The target is the N-terminal domain-containing protein of an archaeal PadR transcription regulator. Its site spans a helix, nearby strands and their loops, and the binder was an antibody Fv.

Target sequence: MDNLSIKILKHLKKHENEDTYQIIVDLGFSAKTGGKIRYRLRKLEVEKYIKKSGKLSGGYGKSKRFFIWNITQKGRNILKK

Starting Fv: VH: QVQLVQSGAEVKKPGSSVKVSCKASGGDFSNRVISWVRQAPGQGLEWMGSILPVFGDTNYAQKFQGRVTITADESTSTAYMELSSLRSEDTAVYYCARIRTMAMAHWGQGTLVTVSS VL: DIQMTQSPSSVSASVGDRVTITCRASQGIDLGLNWYQQKPGKAPKLLIYAASFLQSGVPSRFSGSGSGTDFTLTISSLQPEDFATYYCQQIKLPITFGQGTKVEIK

The predicted pose of the binder on its target:
Amino acid sequence: MDNLSIKILKHLKKHENEDTYQIIVDLGFSAKTGGKIRYRLRKLEVEKYIKKSGKLSGGYGKSKRFFIWNITQKGRNILKK
Amino acid sequence: QVQLVQSGAEVKKPGSSVKVSCKASGGDFSNRVISWVRQAPGQGLEWMGSILPVFGDTNYAQKFQGRVTITADESTSTAYMELSSLRSEDTAVYYCARIRTMAMAHWGQGTLVTVSS
Amino acid sequence: DIQMTQSPSSVSASVGDRVTITCRASQGIDLGLNWYQQKPGKAPKLLIYAASFLQSGVPSRFSGSGSGTDFTLTISSLQPEDFATYYCQQIKLPITFGQGTKVEIK
Repeated sequence: MDNLSIKILKHLKKHENEDTYQIIVDLGFSAKTGGKIRYRLRKLEVEKYIKKSGKLSGGYGKSKRFFIWNITQKGRNILKK
Repeated sequence: QVQLVQSGAEVKKPGSSVKVSCKASGGDFSNRVISWVRQAPGQGLEWMGSILPVFGDTNYAQKFQGRVTITADESTSTAYMELSSLRSEDTAVYYCARIRTMAMAHWGQGTLVTVSS
Repeated sequence: DIQMTQSPSSVSASVGDRVTITCRASQGIDLGLNWYQQKPGKAPKLLIYAASFLQSGVPSRFSGSGSGTDFTLTISSLQPEDFATYYCQQIKLPITFGQGTKVEIK
């Protein structure tokens, strides 16, 4: 598991139920350059380390919807080593 | 963590303008939405508008379109709200608030603006 | 614009009571509803975001439910510090608040 994936999991362990935009900004990326985070969230979801816990419709800036993310037990377990 | 400190109370005459400042500390300023909400004495909360500083994007409530200007200065981490053509019904406490997960998670202390002749 | 209607406008309650406040949106807003508490002379405080998620530091006696148009804030056992005014807020632009519900000591 790479360093960015670990950062995302540690962040969501500490701050449950956060939207994609908040995760991007909290990890130090700009609103314009968050593509790495969006891609990694999708990969972590496919591998079942995280899950969607909701969706919001509405907009600041260009995005019309935001997924809310939370860590799974599998995600918590991989952080334990 | 995040603190929002607003400028002090003001007394204004009808027809004048007011500019309220909101200085943010603790955390990233440029990539977080700042909203402005007012509350007249004994009344509820009324959203005025918002800004995303990194893009300079603003949204205004229709009621205030043409009278309100919201700006941000990234170098000082300060947002501003200016309301022109003041009337007595503009007497209110003006709040700035910072958005987290589409919610106003952090609020300034409020700025009382009194409009009287 | 989406109008938010809260019920009741006020409630008189005792410590230990279960208090339920409802909020109705004039159009569907999915989970896009937040709840705030405000005490006299203070700024509002976020309680619940996205209809049901408890903000960090908020006591677990507060809960939120609903989706679409009908939403509820519940205080399971009212405490002395819970006497305040409560507002719902929908997140779509333009942002709108409910008119507020004042919770008072009986």

Every structure and binding effect here was computed rather than measured. Numbering is sequential along each chain. Antibody residues are marked HC (heavy chain) or LC (light chain), and unmarked residues are the target's.

The first mutant was HC R32->Q + HC L52->Y + LC D30->Y. HC R32 had packed on V25 and formed a salt bridge with D26, HC L52 had grazed Y21, and LC D30 had hydrogen-bonded to S57. It scored level with the start, which remained the running best. Both polar links vanished, perhaps offset by HC Y52 packing on Y60 and G61.

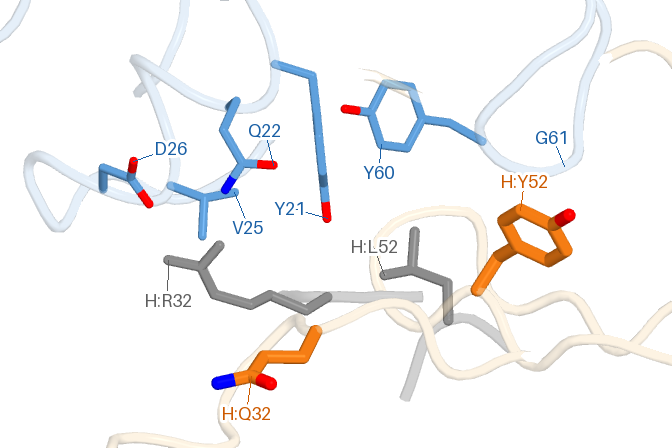
HC R32->Q + HC L52->Y near Y21, D26 and Y60, with old side chains gray, new ones orange and target residues blue. Each close-up shows one of several predicted models, with close polar atoms joined by dashes; some don't hold up in repeat predictions, and the text doesn't count them.

In HC D28->S + LC G32->Y + LC F53->W, the first two original residues had brushed V25 and L56 respectively, while LC F53 had rested on N17, S53 and I68. The mutant was far inferior by the score and had no reliable pose. Crowding by the larger rings is a possible cause.

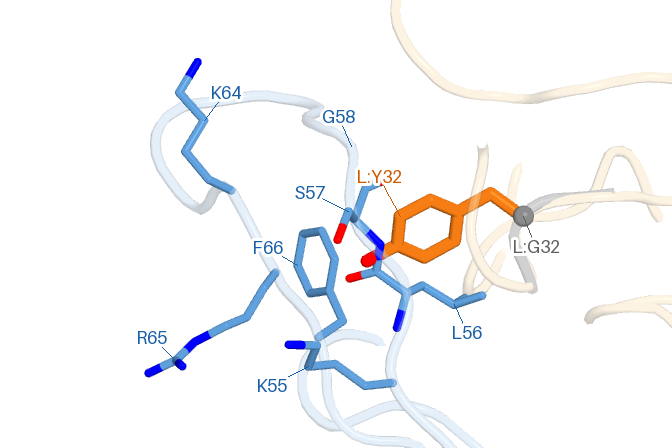
LC G32->Y near K55, L56 and S57, overlaid on the earlier design's pose.

HC R100->P + LC Y49->N replaced a CDR-H3 arginine paired with E18 and D26, and a framework tyrosine bonded to the backbone of E16 and N17. By the score this was far inferior, and its placement was uncertain. Proline cannot form salt bridges, and asparagine probably lacked tyrosine's reach.

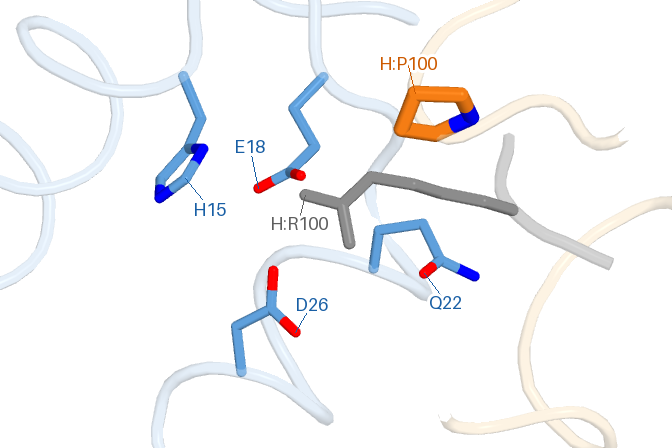
HC R100->P with E18, Q22 and D26.

Next came HC F55->W + LC L31->Q + LC K92->A. HC F55 had lain against A31 and K32, LC L31 had skimmed G54 through L56, and LC K92 had packed on S57. Far superior by the score, this became the running best. HC W55 covered Y21, I24, V25, S30 and A31, a largely nonpolar patch suited to a broad indole ring. LC Q31 hydrogen-bonded to the K55 backbone, while LC A92 made little contact. Both the packing and the bonds may have helped.

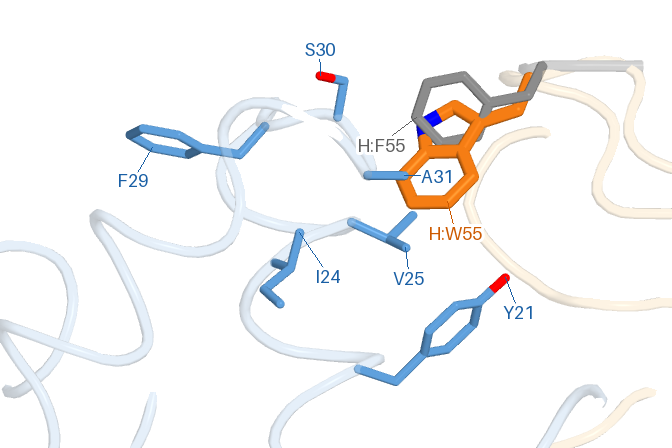
HC F55->W with Y21, I24, V25 and A31, the old binder overlaid on the new pose.

HC N31->K + HC T101->D altered an asparagine touching Q22 and V25, and a threonine that bonded to the N17 backbone and packed on I68. The pair proved inferior by the score. HC K31 reached D26, but HC D101 sat beside E18 and D19, where repulsion between acids probably outweighed its new hydrogen bonds.

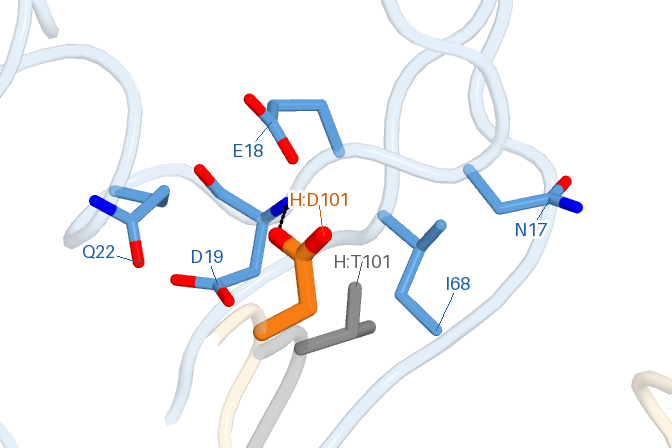
HC T101->D with N17, E18, D19 and I68.

With HC W55->M + HC I99->V + LC F53->Y, the edits fell on the tryptophan over the I24 and V25 patch, an isoleucine on Y60, and the ring on N17, S53 and I68. The score ranked it far inferior. HC V99 kept Y60 and LC Y53 bonded to the S53 backbone but left I68. HC M55 touched only K32, so uncovering the patch was the likeliest cost.

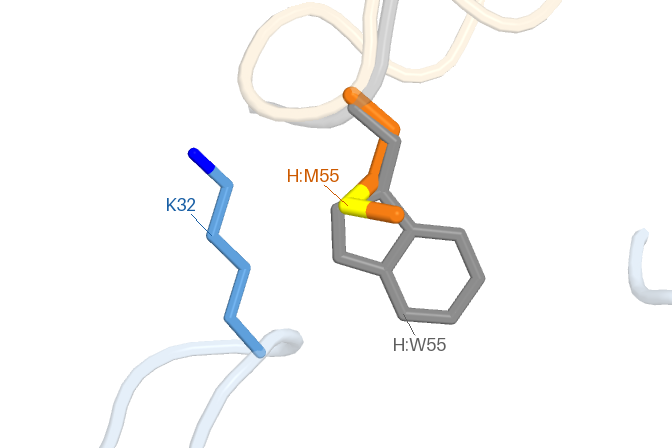
HC W55->M near K32, the old binder overlaid on the new pose.

HC I99->V + LC I91->V shortened side chains that had packed on Y60 and L56 respectively. This mutant was superior by the score and took over as the running best. Both valines touched the target only lightly, and LC D30 switched its salt bridge from R65 to K55. The contacts do not clearly explain the gain.

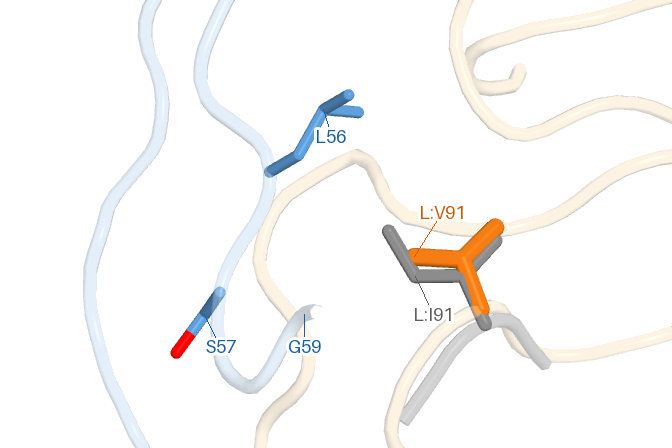
LC I91->V with L56, S57 and G59.

The following mutant was HC V54->R + HC W55->F + LC Q31->E + LC L93->F. HC V54 had grazed V25 next to the tryptophan's patch, LC Q31 had bonded to K55, and LC L93 had packed on Y60. It came out inferior by the score. HC R54 found no steady partner, LC E31 kept the backbone bonds, and LC F93 met G61. HC F55 reached only F29 and S30, again suggesting that the patch needed the larger ring.

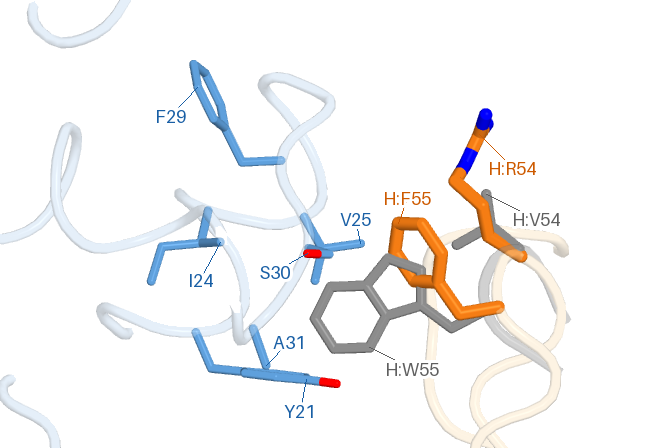
HC W55->F + HC V54->R with Y21, I24, V25, F29 and S30.

LC I29->V + LC F53->K exchanged an isoleucine barely reaching S57 and the ring on N17, S53 and I68. The score was essentially unchanged, and the running best stood. LC V29 made a backbone bond with S57. LC K53 still packed on N17 and I68 and bonded to the S53 backbone, so its long aliphatic stem apparently substituted for the ring.

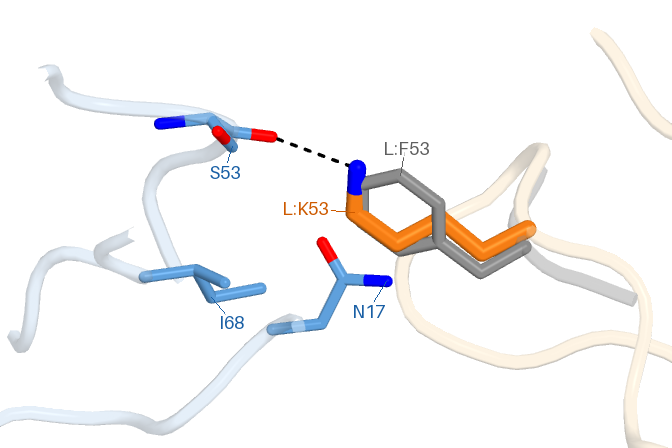
LC F53->K with N17, S53 and I68.

LC Y49->H + LC F53->W changed two residues packed on N17, the tyrosine also hydrogen-bonding to it. The result was inferior by the score. LC H49 lost steady contact, LC W53 kept only N17, and HC T101 lost its bond to that residue's backbone. The network around N17 seemed sensitive to ring shape.

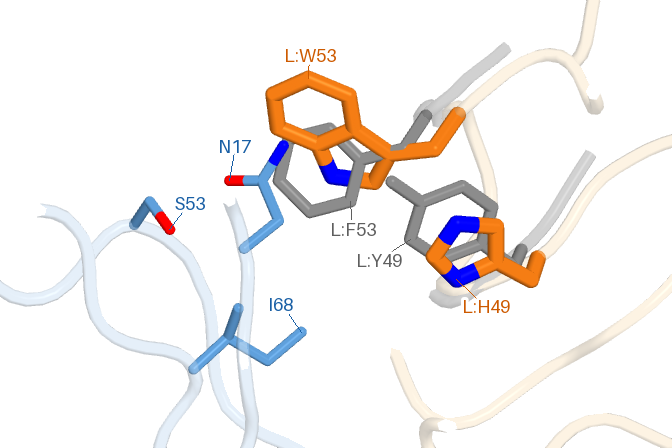
LC F53->W + LC Y49->H with N17, S53 and I68.

HC L52->F + LC Y49->W enlarged a leucine on V25 and the tyrosine bonded to N17. This pair scored as far inferior. HC F52 added packing on Y21, but LC W49 touched N17 without a hydrogen bond. HC T101 also lost its N17 bond and LC F53 left I68, suggesting that the bulkier indole disturbed its neighbors.

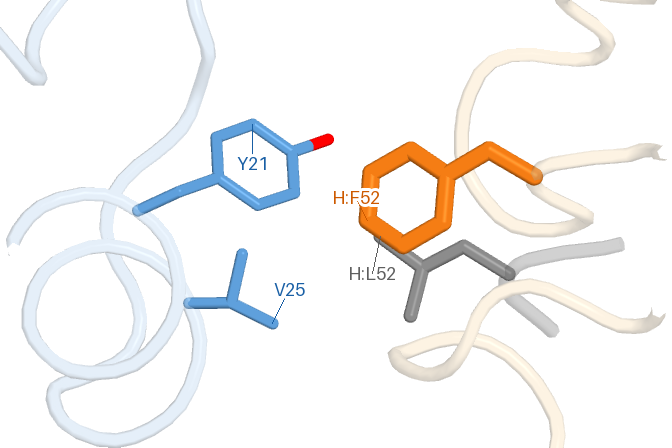
HC L52->F with Y21 and V25.

Then came HC M102->R + LC G32->I + LC F53->S + LC L93->Q. The methionine had nestled among Y21, L56, Y60 and F66, the glycine had skirted K55 and L56, the phenylalanine had covered N17, S53 and I68, and the leucine had touched Y60. The mutant was far inferior by the score, with no dependable pose. Burying a charge among those hydrophobic side chains was one plausible cause among several.

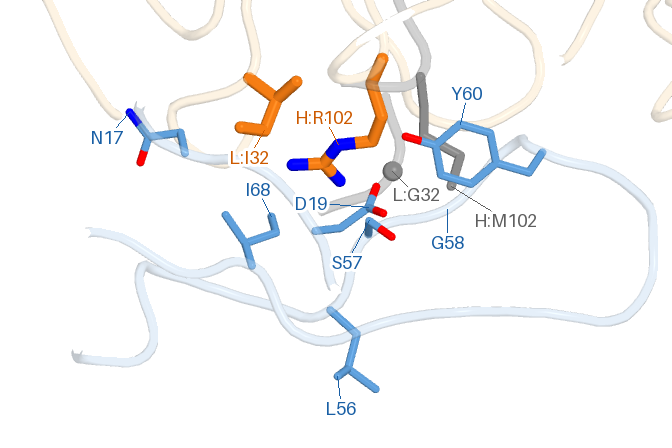
HC M102->R + LC G32->I near D19, L56 and Y60.

HC W55->F + HC R100->Y + HC T101->S + LC A92->E involved the tryptophan on its patch, the arginine on H15 and E18, the threonine on N17 and I68, and an alanine against G58. It ranked far inferior by the score and could not be placed with confidence. Several anchors were probably weakened at once.

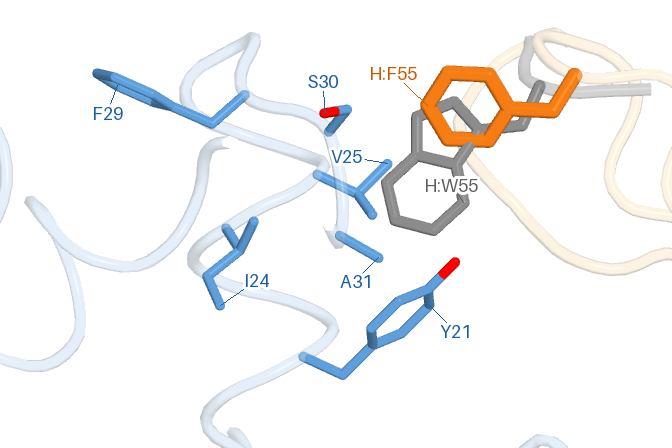
HC W55->F with Y21, I24, V25 and A31.

LC I29->V + LC S52->N + LC F53->K revisited the residues near S57 and on N17, S53 and I68, adding an edit to a serine without steady contact. By the score it roughly tied the running best and was not kept. The valine and lysine behaved as before, and LC N52 engaged nothing, consistent with a neutral edit.

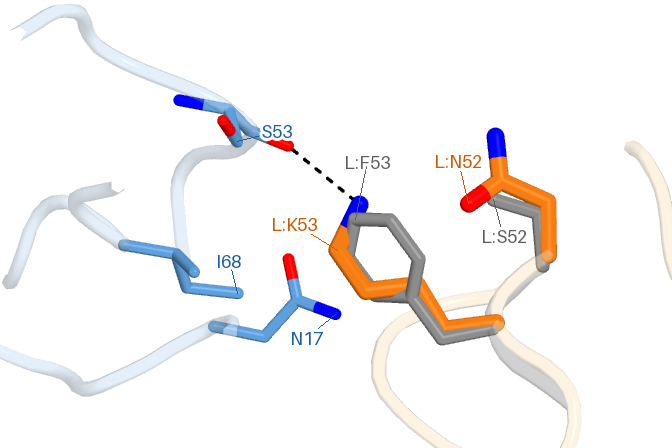
LC F53->K + LC S52->N near N17, S53 and I68.

In HC L52->R + LC D30->Y + LC A92->G, the leucine had packed on V25, the aspartate had paired with K55 and bonded to S57, and the alanine had touched G58. The score marked it far inferior. HC R52 left V25, LC G92 made only faint contact, and LC Y30 packed without either polar link. Since that tyrosine had been tolerated in the first mutant, the arginine or glycine may have shared the blame.

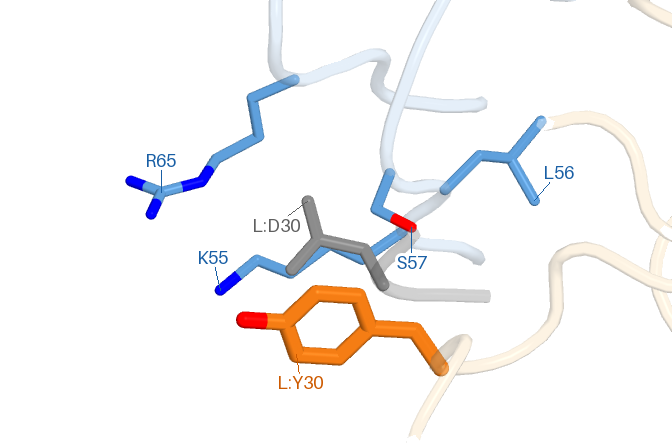
LC D30->Y with K55, S57 and R65.

HC N31->Y + HC R32->Y + LC V91->T replaced two CDR-H1 residues on Q22, the arginine also pairing with D26, and a valine grazing S57 and G59. This was inferior by the score. Both tyrosines kept contact with Q22 and LC T91 bonded to the S57 backbone. The lost D26 salt bridge may have mattered, although the first mutant had lost it without a net penalty.

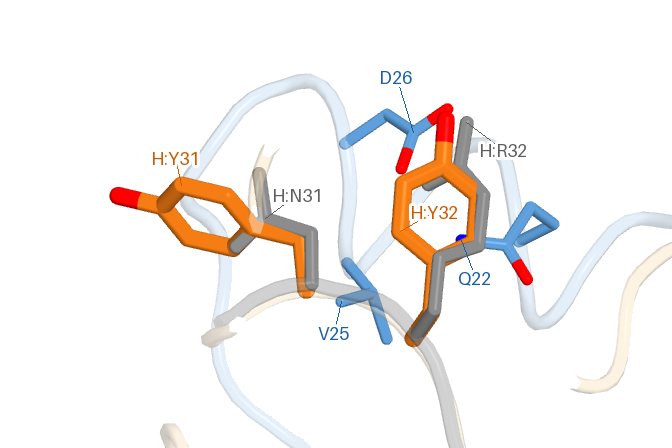
HC N31->Y + HC R32->Y with Q22, V25 and D26.

LC F53->N + LC V91->F swapped the ring on N17, S53 and I68 and the valine near S57 and G59. The score placed it as inferior. LC N53 hardly reached N17. LC F91 packed on L56 and G58 and bonded to G59, but apparently at its neighbors' expense: HC M102 lost L56 and LC D30 lost its K55 salt bridge.

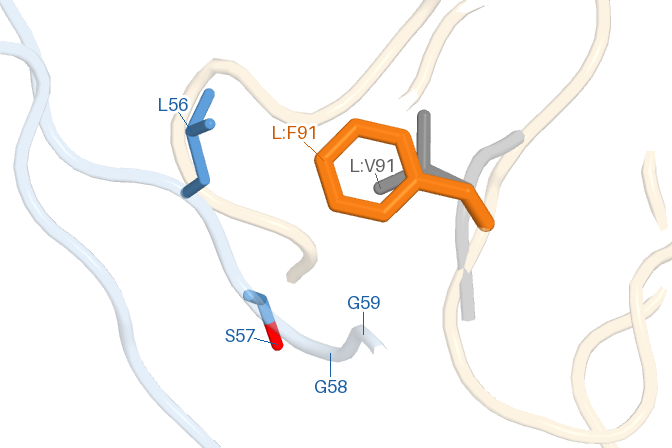
LC V91->F with L56, S57, G58 and G59.

LC I29->V + LC F53->K + LC L93->F + LC I95->P combined the familiar pair, near S57 and on N17, S53 and I68, with edits to the leucine on Y60 and an isoleucine lacking steady contact. Superior by the score, it became the running best. LC K53 repeated its contacts, LC F93 packed on G61, and HC D57 gained a salt bridge with K62. LC P95 made no steady contact but may have stiffened CDR-L3. The pair alone had been neutral, which points to the CDR-L3 edits without separating them.

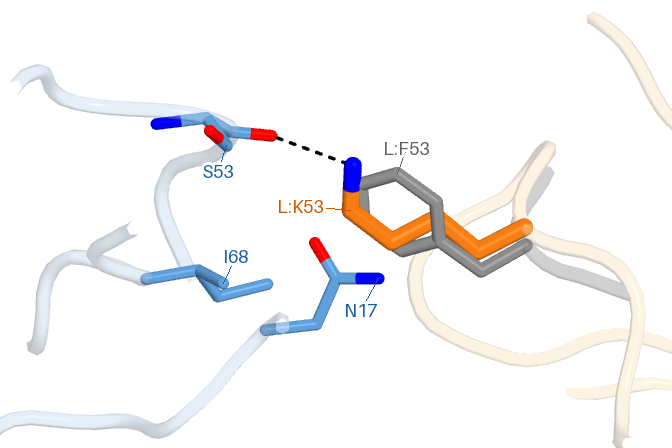
LC F53->K with N17, S53 and I68.

That mutant was the best overall, far superior to the start by the score and with a confidently predicted interface.

Final Fv: VH: QVQLVQSGAEVKKPGSSVKVSCKASGGDFSNRVISWVRQAPGQGLEWMGSILPVWGDTNYAQKFQGRVTITADESTSTAYMELSSLRSEDTAVYYCARVRTMAMAHWGQGTLVTVSS VL: DIQMTQSPSSVSASVGDRVTITCRASQGVDQGLNWYQQKPGKAPKLLIYAASKLQSGVPSRFSGSGSGTDFTLTISSLQPEDFATYYCQQVAFPPTFGQGTKVEIK

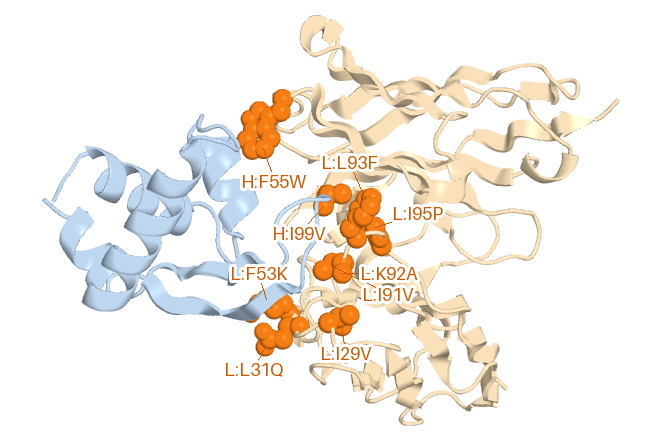
The final complex, with the target pale blue, the binder pale orange and side chains differing from the start as orange spheres.

For this target, the predictions favored hydrophobic anchors bordered by polar contacts, though edits always came in groups. The central pieces were tryptophan at HC 55 over Y21, I24, V25 and A31, leucine at HC 52 on V25, and methionine at HC 102 against L56, Y60 and F66. The acids E18 and D26 suited arginines at HC 100 and HC 32. N17 was best served by tyrosine at LC 49, threonine at HC 101, and lysine or phenylalanine at LC 53, which also reached I68. Along K55 to G61, the favored design had aspartate at LC 30, backbone bonding from LC 31, small residues at LC 32, 91 and 92, and phenylalanine at LC 93 with proline at LC 95.

The predictions argued against an acid beside E18 and D19, a smaller side chain at HC 55, replacing LC Y49, short polar residues or tryptophan at LC 53, and bulk at LC 32 or LC 91.